The target, the CBD-like domain of rice Expansin-A26: SYNMVMVKNVGGAGDVVKLTVKGTKRVKWTPLQRSWGQLWKTEANLTGESLTFRVMTGDHRKATSWRVAPRDWTYDNTYQA

The starting binder, an antibody Fv: VH: EVQLVESGAEVKKPGSSVKVSCKASGGTSTDYEISWVRQAPGQGLEWMGRINSGNGDTRYAQKFQGRVTITADESTSTAYMELSSLRSEDTAVYYCARLDYDDDDNDKYYWGQGTTVTVSS VL: QSALTQPASVSGSLGQSVTISCTGTSSDVGDLYFVSWYQQHPGKAPNLMIYDDNKQPGVSNRFSGSKSGNTASLTISGLQAEDEADYYCSSRLLNSRVVFGGGTKLTVL

The two are predicted to dock like this:
Amino acid sequence: SYNMVMVKNVGGAGDVVKLTVKGTKRVKWTPLQRSWGQLWKTEANLTGESLTFRVMTGDHRKATSWRVAPRDWTYDNTYQA
Amino acid sequence: EVQLVESGAEVKKPGSSVKVSCKASGGTSTDYEISWVRQAPGQGLEWMGRINSGNGDTRYAQKFQGRVTITADESTSTAYMELSSLRSEDTAVYYCARLDYDDDDNDKYYWGQGTTVTVSS
Amino acid sequence: QSALTQPASVSGSLGQSVTISCTGTSSDVGDLYFVSWYQQHPGKAPNLMIYDDNKQPGVSNRFSGSKSGNTASLTISGLQAEDEADYYCSSRLLNSRVVFGGGTKLTVL
Repeated sequence: SYNMVMVKNVGGAGDVVKLTVKGTKRVKWTPLQRSWGQLWKTEANLTGESLTFRVMTGDHRKATSWRVAPRDWTYDNTYQA
Repeated sequence: EVQLVESGAEVKKPGSSVKVSCKASGGTSTDYEISWVRQAPGQGLEWMGRINSGNGDTRYAQKFQGRVTITADESTSTAYMELSSLRSEDTAVYYCARLDYDDDDNDKYYWGQGTTVTVSS
Repeated sequence: QSALTQPASVSGSLGQSVTISCTGTSSDVGDLYFVSWYQQHPGKAPNLMIYDDNKQPGVSNRFSGSKSGNTASLTISGLQAEDEADYYCSSRLLNSRVVFGGGTKLTVL
């Protein structure tokens, strides 16, 4: 069982080289592993919490998208950072 | 640490626009947000919007949507807030605030000195 | 109406403790998450005291924050004259939006 995240529209910052996620209670900062293409995965259960993502691009710039996914997020939906 | 210096006081006529600047010094972070908050005389704090440094994304409070534009110039470490179609109720002190995100959740938050904008005929 | 409700005023005597509440009043707020507290003296900019669980540098140990469900509290112990000020709570909502409470005037007797 995996949670898969696709990273889109990185703001022209180049290739994403690191992606981390955290929730509001249970989910602490957790690195995701690149799976395929723009897809990233984790075995962590991310459901039931709003999610904050932090990306790093190849030029080592970081961006934090605070609570971009709501607590009631569902699979197969897209949330705008 | 980071210091935020805002532009000087402005007196504006109704219907015009104002652009307030917020220059940061001392900061080295590239993962930060600049927010704008205002306070009318005798009133509370009111969030207007913010810009994310990493991707340029902006979010505005619904009340100001369509009248406010927040921008940033990373080469000069300066953020701007422009408010158009000014009315007398836009008379307020306008503050910029900067949130530097930290990998270990030891985020740092800095506040400018405020810019008084007076809208009068 | 603000989505965060604070009492308009509170008072306390020198050396005592006071607590200022901040309550989420709409479904958009839900359980409070990432609550911050600001102190503002007359004529001055707001000063961030507590950022979520983190007391800011230079802030006295007399200030503490807590939260449970949809209510957050700022407690000021050993009340001093300079604590007389306006206090605002704020919460970071979805998509980096922010809301402030209406503010509480603290009077030190």

The site centered on the target's strand from His60 to Ser65, with Arg54 alongside, and the following loop bearing Trp66, Arg67, Pro70 and Arg71. Target Thr24, Lys25 and Trp29 extended this largely basic surface. Binder residues are marked HC (heavy chain) or LC (light chain) and numbered sequentially along each chain; unmarked residues are the target's. All structures were modelled, and the binding outcomes are predictions drawn from them, not measurements.

With aspartate in place of HC Asn55, predicted affinity fell sharply. The CDR-H2 asparagine had only brushed Ser65, yet the variant could not be placed reliably on the target. So light a contact does not explain the loss.

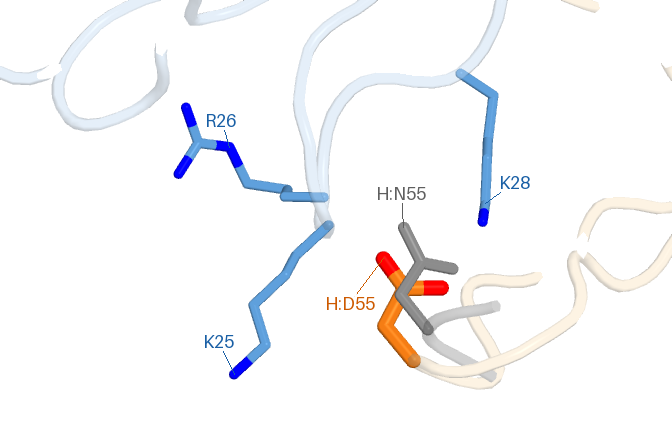
HC Asn55 to aspartate near target Lys25, Arg26 and Lys28, with the old binder laid onto the new pose (old side chain gray, new orange, target blue). In every panel, a dashed line is a polar contact in that particular model; the text goes by what most predictions agree on, which may be fewer bonds.

Leucine in place of LC Arg92 improved the modelled interface, and this design became the parent, the base for further swaps. In CDR-L3, leucine kept the packing on Trp66 and the backbone hydrogen bond to Arg67, and added packing on Arg67. Removing a positive charge beside that arginine may have helped. Elsewhere, HC Glu33 engaged Trp66, while HC Asp31 lost its salt bridge to Arg54.

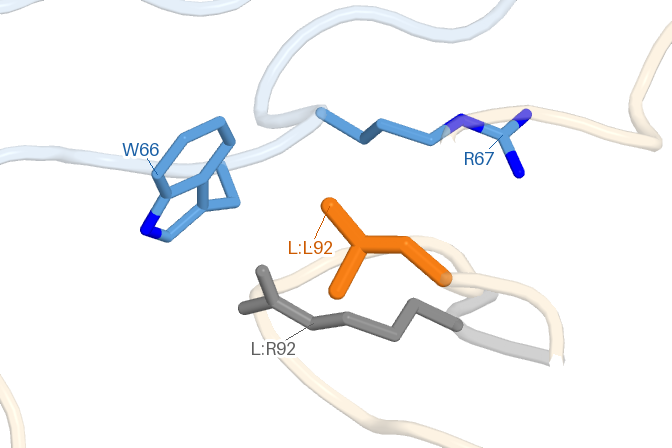
LC Arg92 to leucine, beside target Trp66 and Arg67.

Arginine in place of both HC Thr30 and LC Leu92 left predicted affinity about level, and the parent stayed. In CDR-H1, the threonine had grazed Arg61; HC Arg30 packed against it and bonded to it through the backbone, at the price of bringing like charges together. LC Arg92 gave up the packing on Arg67, so gains and losses may have cancelled.

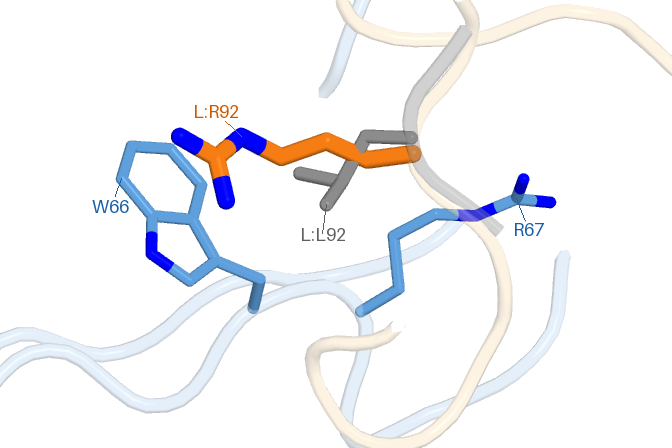
LC Leu92 to arginine, beside target Trp66 and Arg67.

Isoleucine in place of LC Leu94 was computed to be strongly unfavorable. The CDR-L3 leucine had rested against Arg67 and Pro70, and no trustworthy complex emerged without it. Isoleucine is similarly hydrophobic but branches nearer the backbone, which suggests that shape mattered.

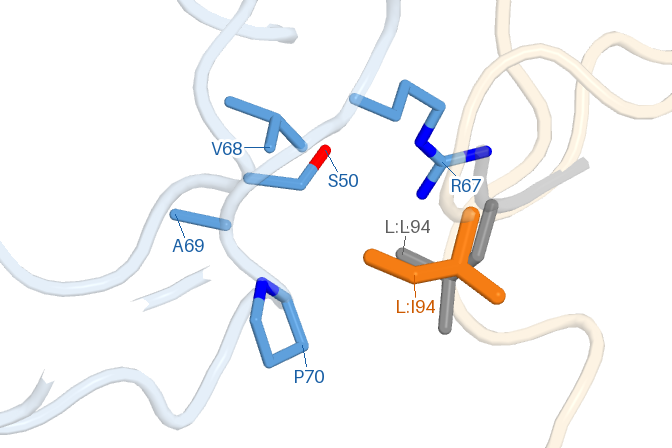
LC Leu94 to isoleucine, with target Arg67, Val68 and Pro70.

A design with aspartate in place of LC Tyr33 and arginine in place of LC Leu92 was inferior by the score. The CDR-L1 tyrosine had lain against Thr24, Ser50 and Arg67. In a shifted pose, the aspartate hydrogen-bonded to Thr24 and formed a salt bridge with Arg71, but approached Glu49. That repulsion, and the packing on Arg67 lost at both positions, may have outweighed the new bonds.

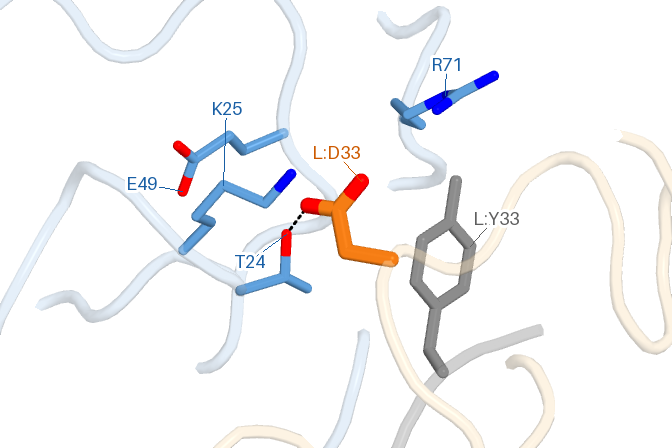
LC Tyr33 to aspartate, overlaid in the new pose with target Thr24, Lys25, Glu49 and Arg71.

The predicted effect was negative for glycine in place of HC Asp105, combined with arginine in place of both LC Lys55 and LC Leu92. The CDR-H3 aspartate had paired with Lys22 and packed on Lys28 and Trp29, contacts that glycine lost. The binder sat differently, with LC Arg92 bonding to the backbone of Arg67 and Val68. LC position 55, in CDR-L2, made no lasting contact either way. Losing the aspartate is a plausible cause, though it was not isolated.

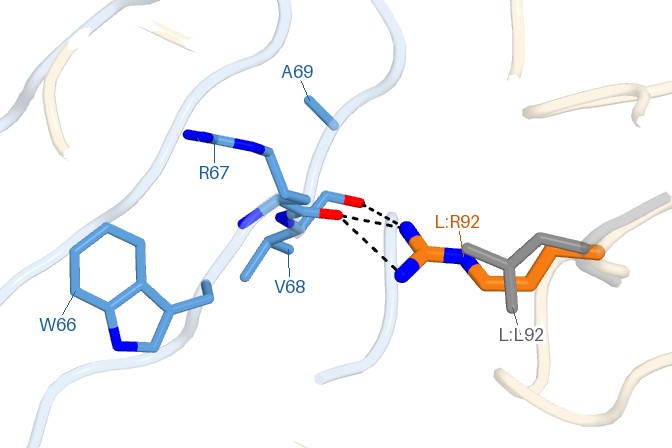
LC Leu92 to arginine, overlaid in the new pose with target Trp66, Arg67 and Val68.

With arginine in place of HC Thr30, aspartate in place of LC Tyr33 and arginine in place of LC Leu92, predicted affinity rose, and all three passed into the new parent. HC Arg30 again engaged Arg61, and LC Arg92 held Trp66 and Arg67. This time LC Asp33 formed a salt bridge with Lys22, which HC Asp105 released, and kept the packing on Thr24 and Arg67. Neither of the earlier pairings had helped, so the benefit apparently depended on the combination.

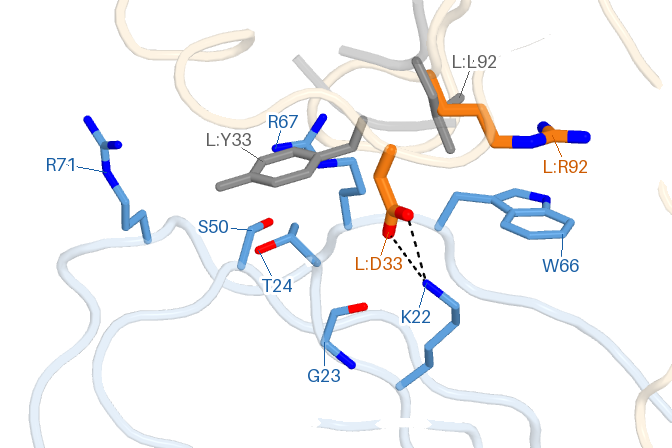
LC Tyr33 to aspartate and LC Leu92 to arginine, with target Lys22, Thr24, Trp66 and Arg67.

Glutamate in place of HC Tyr101 made the modelled interface deteriorate. The CDR-H3 tyrosine had spread across Arg54, Lys62, Ala63 and Thr64. Glutamate kept a hydrogen bond to Thr64 and gained a salt bridge to Arg54, but the packing vanished, as did the bridge from HC Asp103 to Lys62. Complementary charge seemed a poor substitute for the ring.

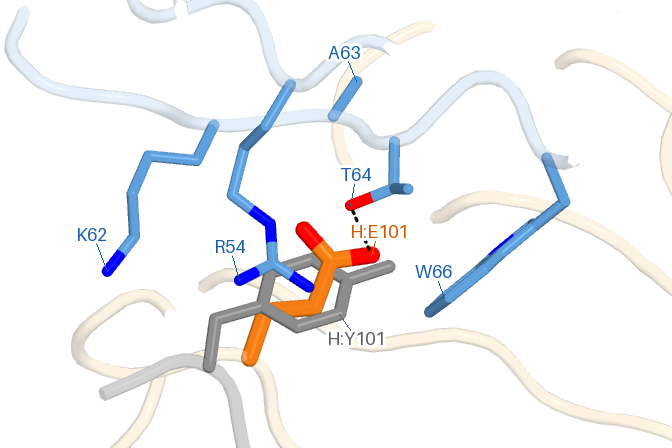
HC Tyr101 to glutamate, with target Arg54, Lys62, Ala63 and Thr64.

Tyrosine in place of LC Phe34 was essentially neutral by the score and was not kept. The CDR-L1 phenylalanine had touched Lys22, Trp29, Thr52 and Trp66, whereas tyrosine made no persistent contact. New hydrogen bonding from HC Asp105 to Trp29, and packing of LC Leu32 on Arg67, may have compensated.

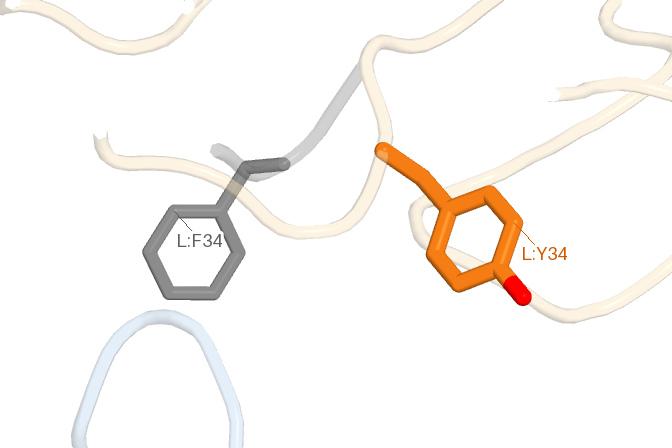
LC Phe34 to tyrosine, overlaid in the new pose, with no target residue close enough to draw.

Tyrosine in place of LC Phe34, together with alanine in place of LC Leu93, proved slightly superior by the score and gave the next parent. The tyrosine again stood clear of the target, and LC Leu32 again met Arg67. Comparison with the previous design points to the CDR-L3 alanine, but it only skimmed Trp66 and Arg67, as leucine had, leaving the small gain unexplained.

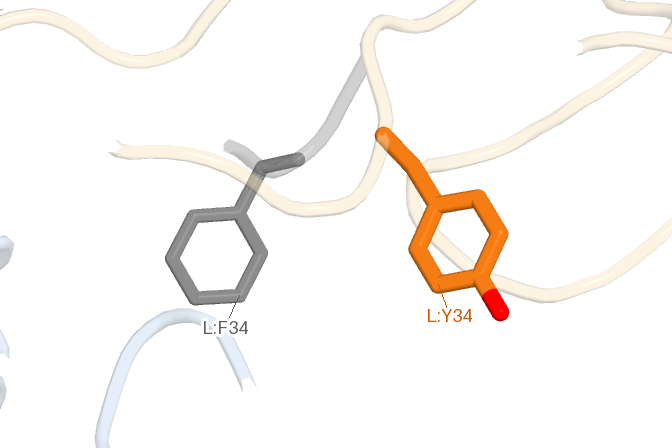
LC Phe34 to tyrosine, overlaid in this design's pose, with no target residue in drawing range.

When aspartate stood in place of both HC Gly54 and LC Leu32, predicted affinity fell. In CDR-H2, where glycine had hardly reached the target, HC Asp54 formed a salt bridge with Arg61 but neared Asp59. In CDR-L1, LC Asp32 bonded to Thr24, Lys25 and Arg71, but left Arg67 and neared Glu49. Acidic neighbors may have undercut both new charges, though neither swap was tested alone.

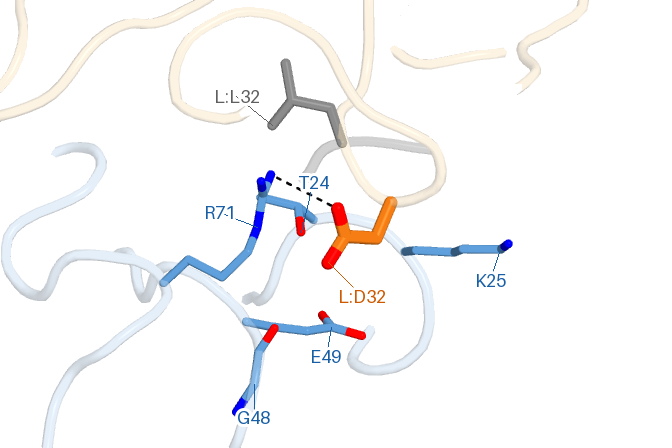
LC Leu32 to aspartate, overlaid in the new pose with target Thr24, Lys25, Glu49 and Arg71.

Tryptophan in place of HC Tyr101 was computed to be unfavorable. The larger ring covered the same residues but lacked the hydrogen bond to Thr64, and HC Asp103 again lost Lys62. Taken with the glutamate result, this suggests that tyrosine suited the position by supplying both packing and a hydrogen bond.

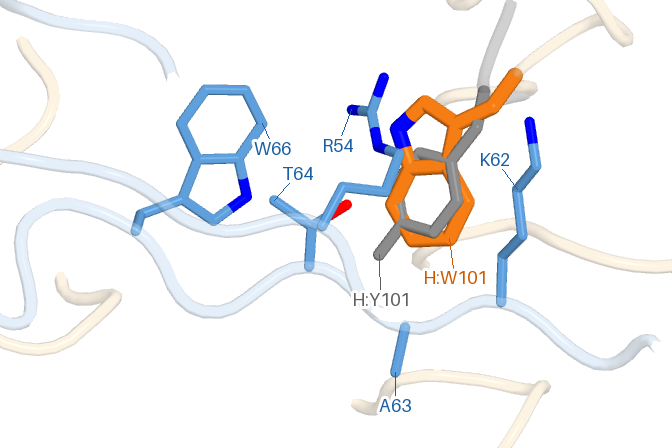
HC Tyr101 to tryptophan, with target Arg54, Lys62, Ala63 and Thr64.

With tyrosine in place of LC Asp33, proline in place of LC Leu94 and alanine in place of LC Ser96, the modelled interface deteriorated badly. The tyrosine packed broadly and bonded to Thr52, but dropped the backbone pairing with Thr24 that the aspartate made in this parent. In CDR-L3, proline lost Pro70 and alanine lost the hydrogen bonds to the Trp66 backbone. Earlier parents had tolerated LC Tyr33, so the CDR-L3 swaps are the likelier culprits.

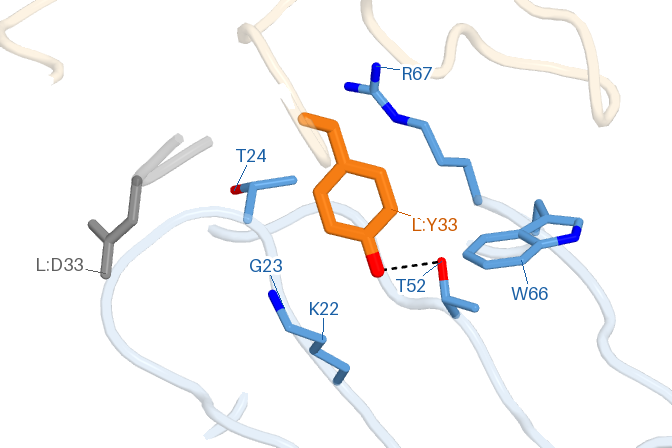
LC Asp33 to tyrosine, overlaid in the new pose with target Thr24, Thr52, Trp66 and Arg67.

Phenylalanine in place of HC Leu99, aspartate in place of LC Ala93 and valine in place of LC Asn95 had a strongly negative predicted effect. In the parent, HC Leu99 of CDR-H3 had leaned on Trp66, LC Asn95 had paired backbone to backbone with Trp66 and Arg67, and LC Ala93 had lain at their edge. The variant found no dependable binding position. Crowding or loop distortion around Trp66 is possible, but no single swap can be blamed.

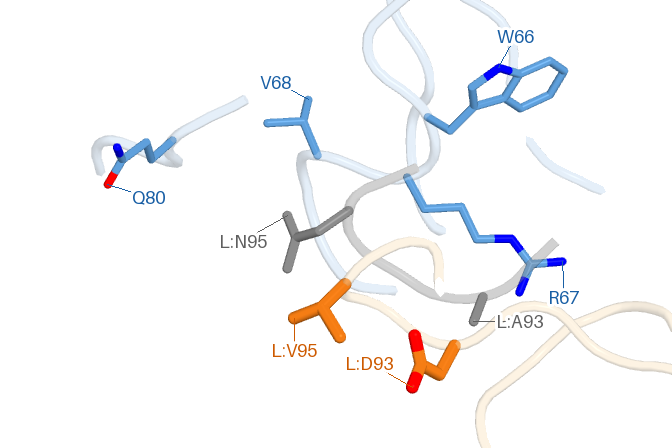
LC Asn95 to valine and LC Ala93 to aspartate, with target Trp66, Arg67, Val68 and Gln80.

The best design differed from the start by HC Arg30, LC Asp33, LC Tyr34 and LC Ala93. It was far superior to the start by the score, with an interface modelled at moderate confidence.

Its sequence: VH: EVQLVESGAEVKKPGSSVKVSCKASGGTSRDYEISWVRQAPGQGLEWMGRINSGNGDTRYAQKFQGRVTITADESTSTAYMELSSLRSEDTAVYYCARLDYDDDDNDKYYWGQGTTVTVSS VL: QSALTQPASVSGSLGQSVTISCTGTSSDVGDLDYVSWYQQHPGKAPNLMIYDDNKQPGVSNRFSGSKSGNTASLTISGLQAEDEADYYCSSRALNSRVVFGGGTKLTVL

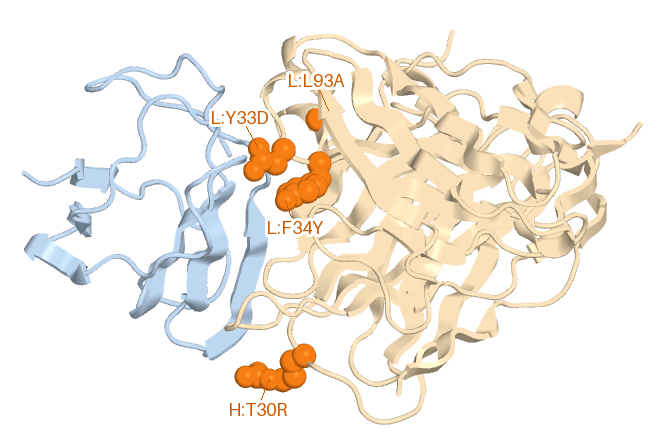
The whole final complex, target pale blue and binder pale orange, with side chains that differ from the start as orange spheres.

The predictions favor a binder that holds Trp66, Arg67 and Pro70 with CDR-L3: leucine at LC 94, and the backbone pairing made by LC Asn95 and LC Ser96, supported by HC Leu99. LC position 92 can take leucine or arginine, depending on the accompanying swaps. Along the strand, they favor tyrosine at HC 101 and the acidic HC Asp31, HC Glu74, HC Asp103 and HC Asp107 facing Arg61, Lys62 and Arg54. HC Arg30 and LC Asp33 are favored in combination, and alanine at LC 93 slightly so alongside LC Tyr34. They discourage reshaping LC 94 to 96, giving up either the ring or the hydrogen bond at HC 101, and adding acids merely because the site is basic, particularly at HC 55 or within reach of target Glu49 and Asp59.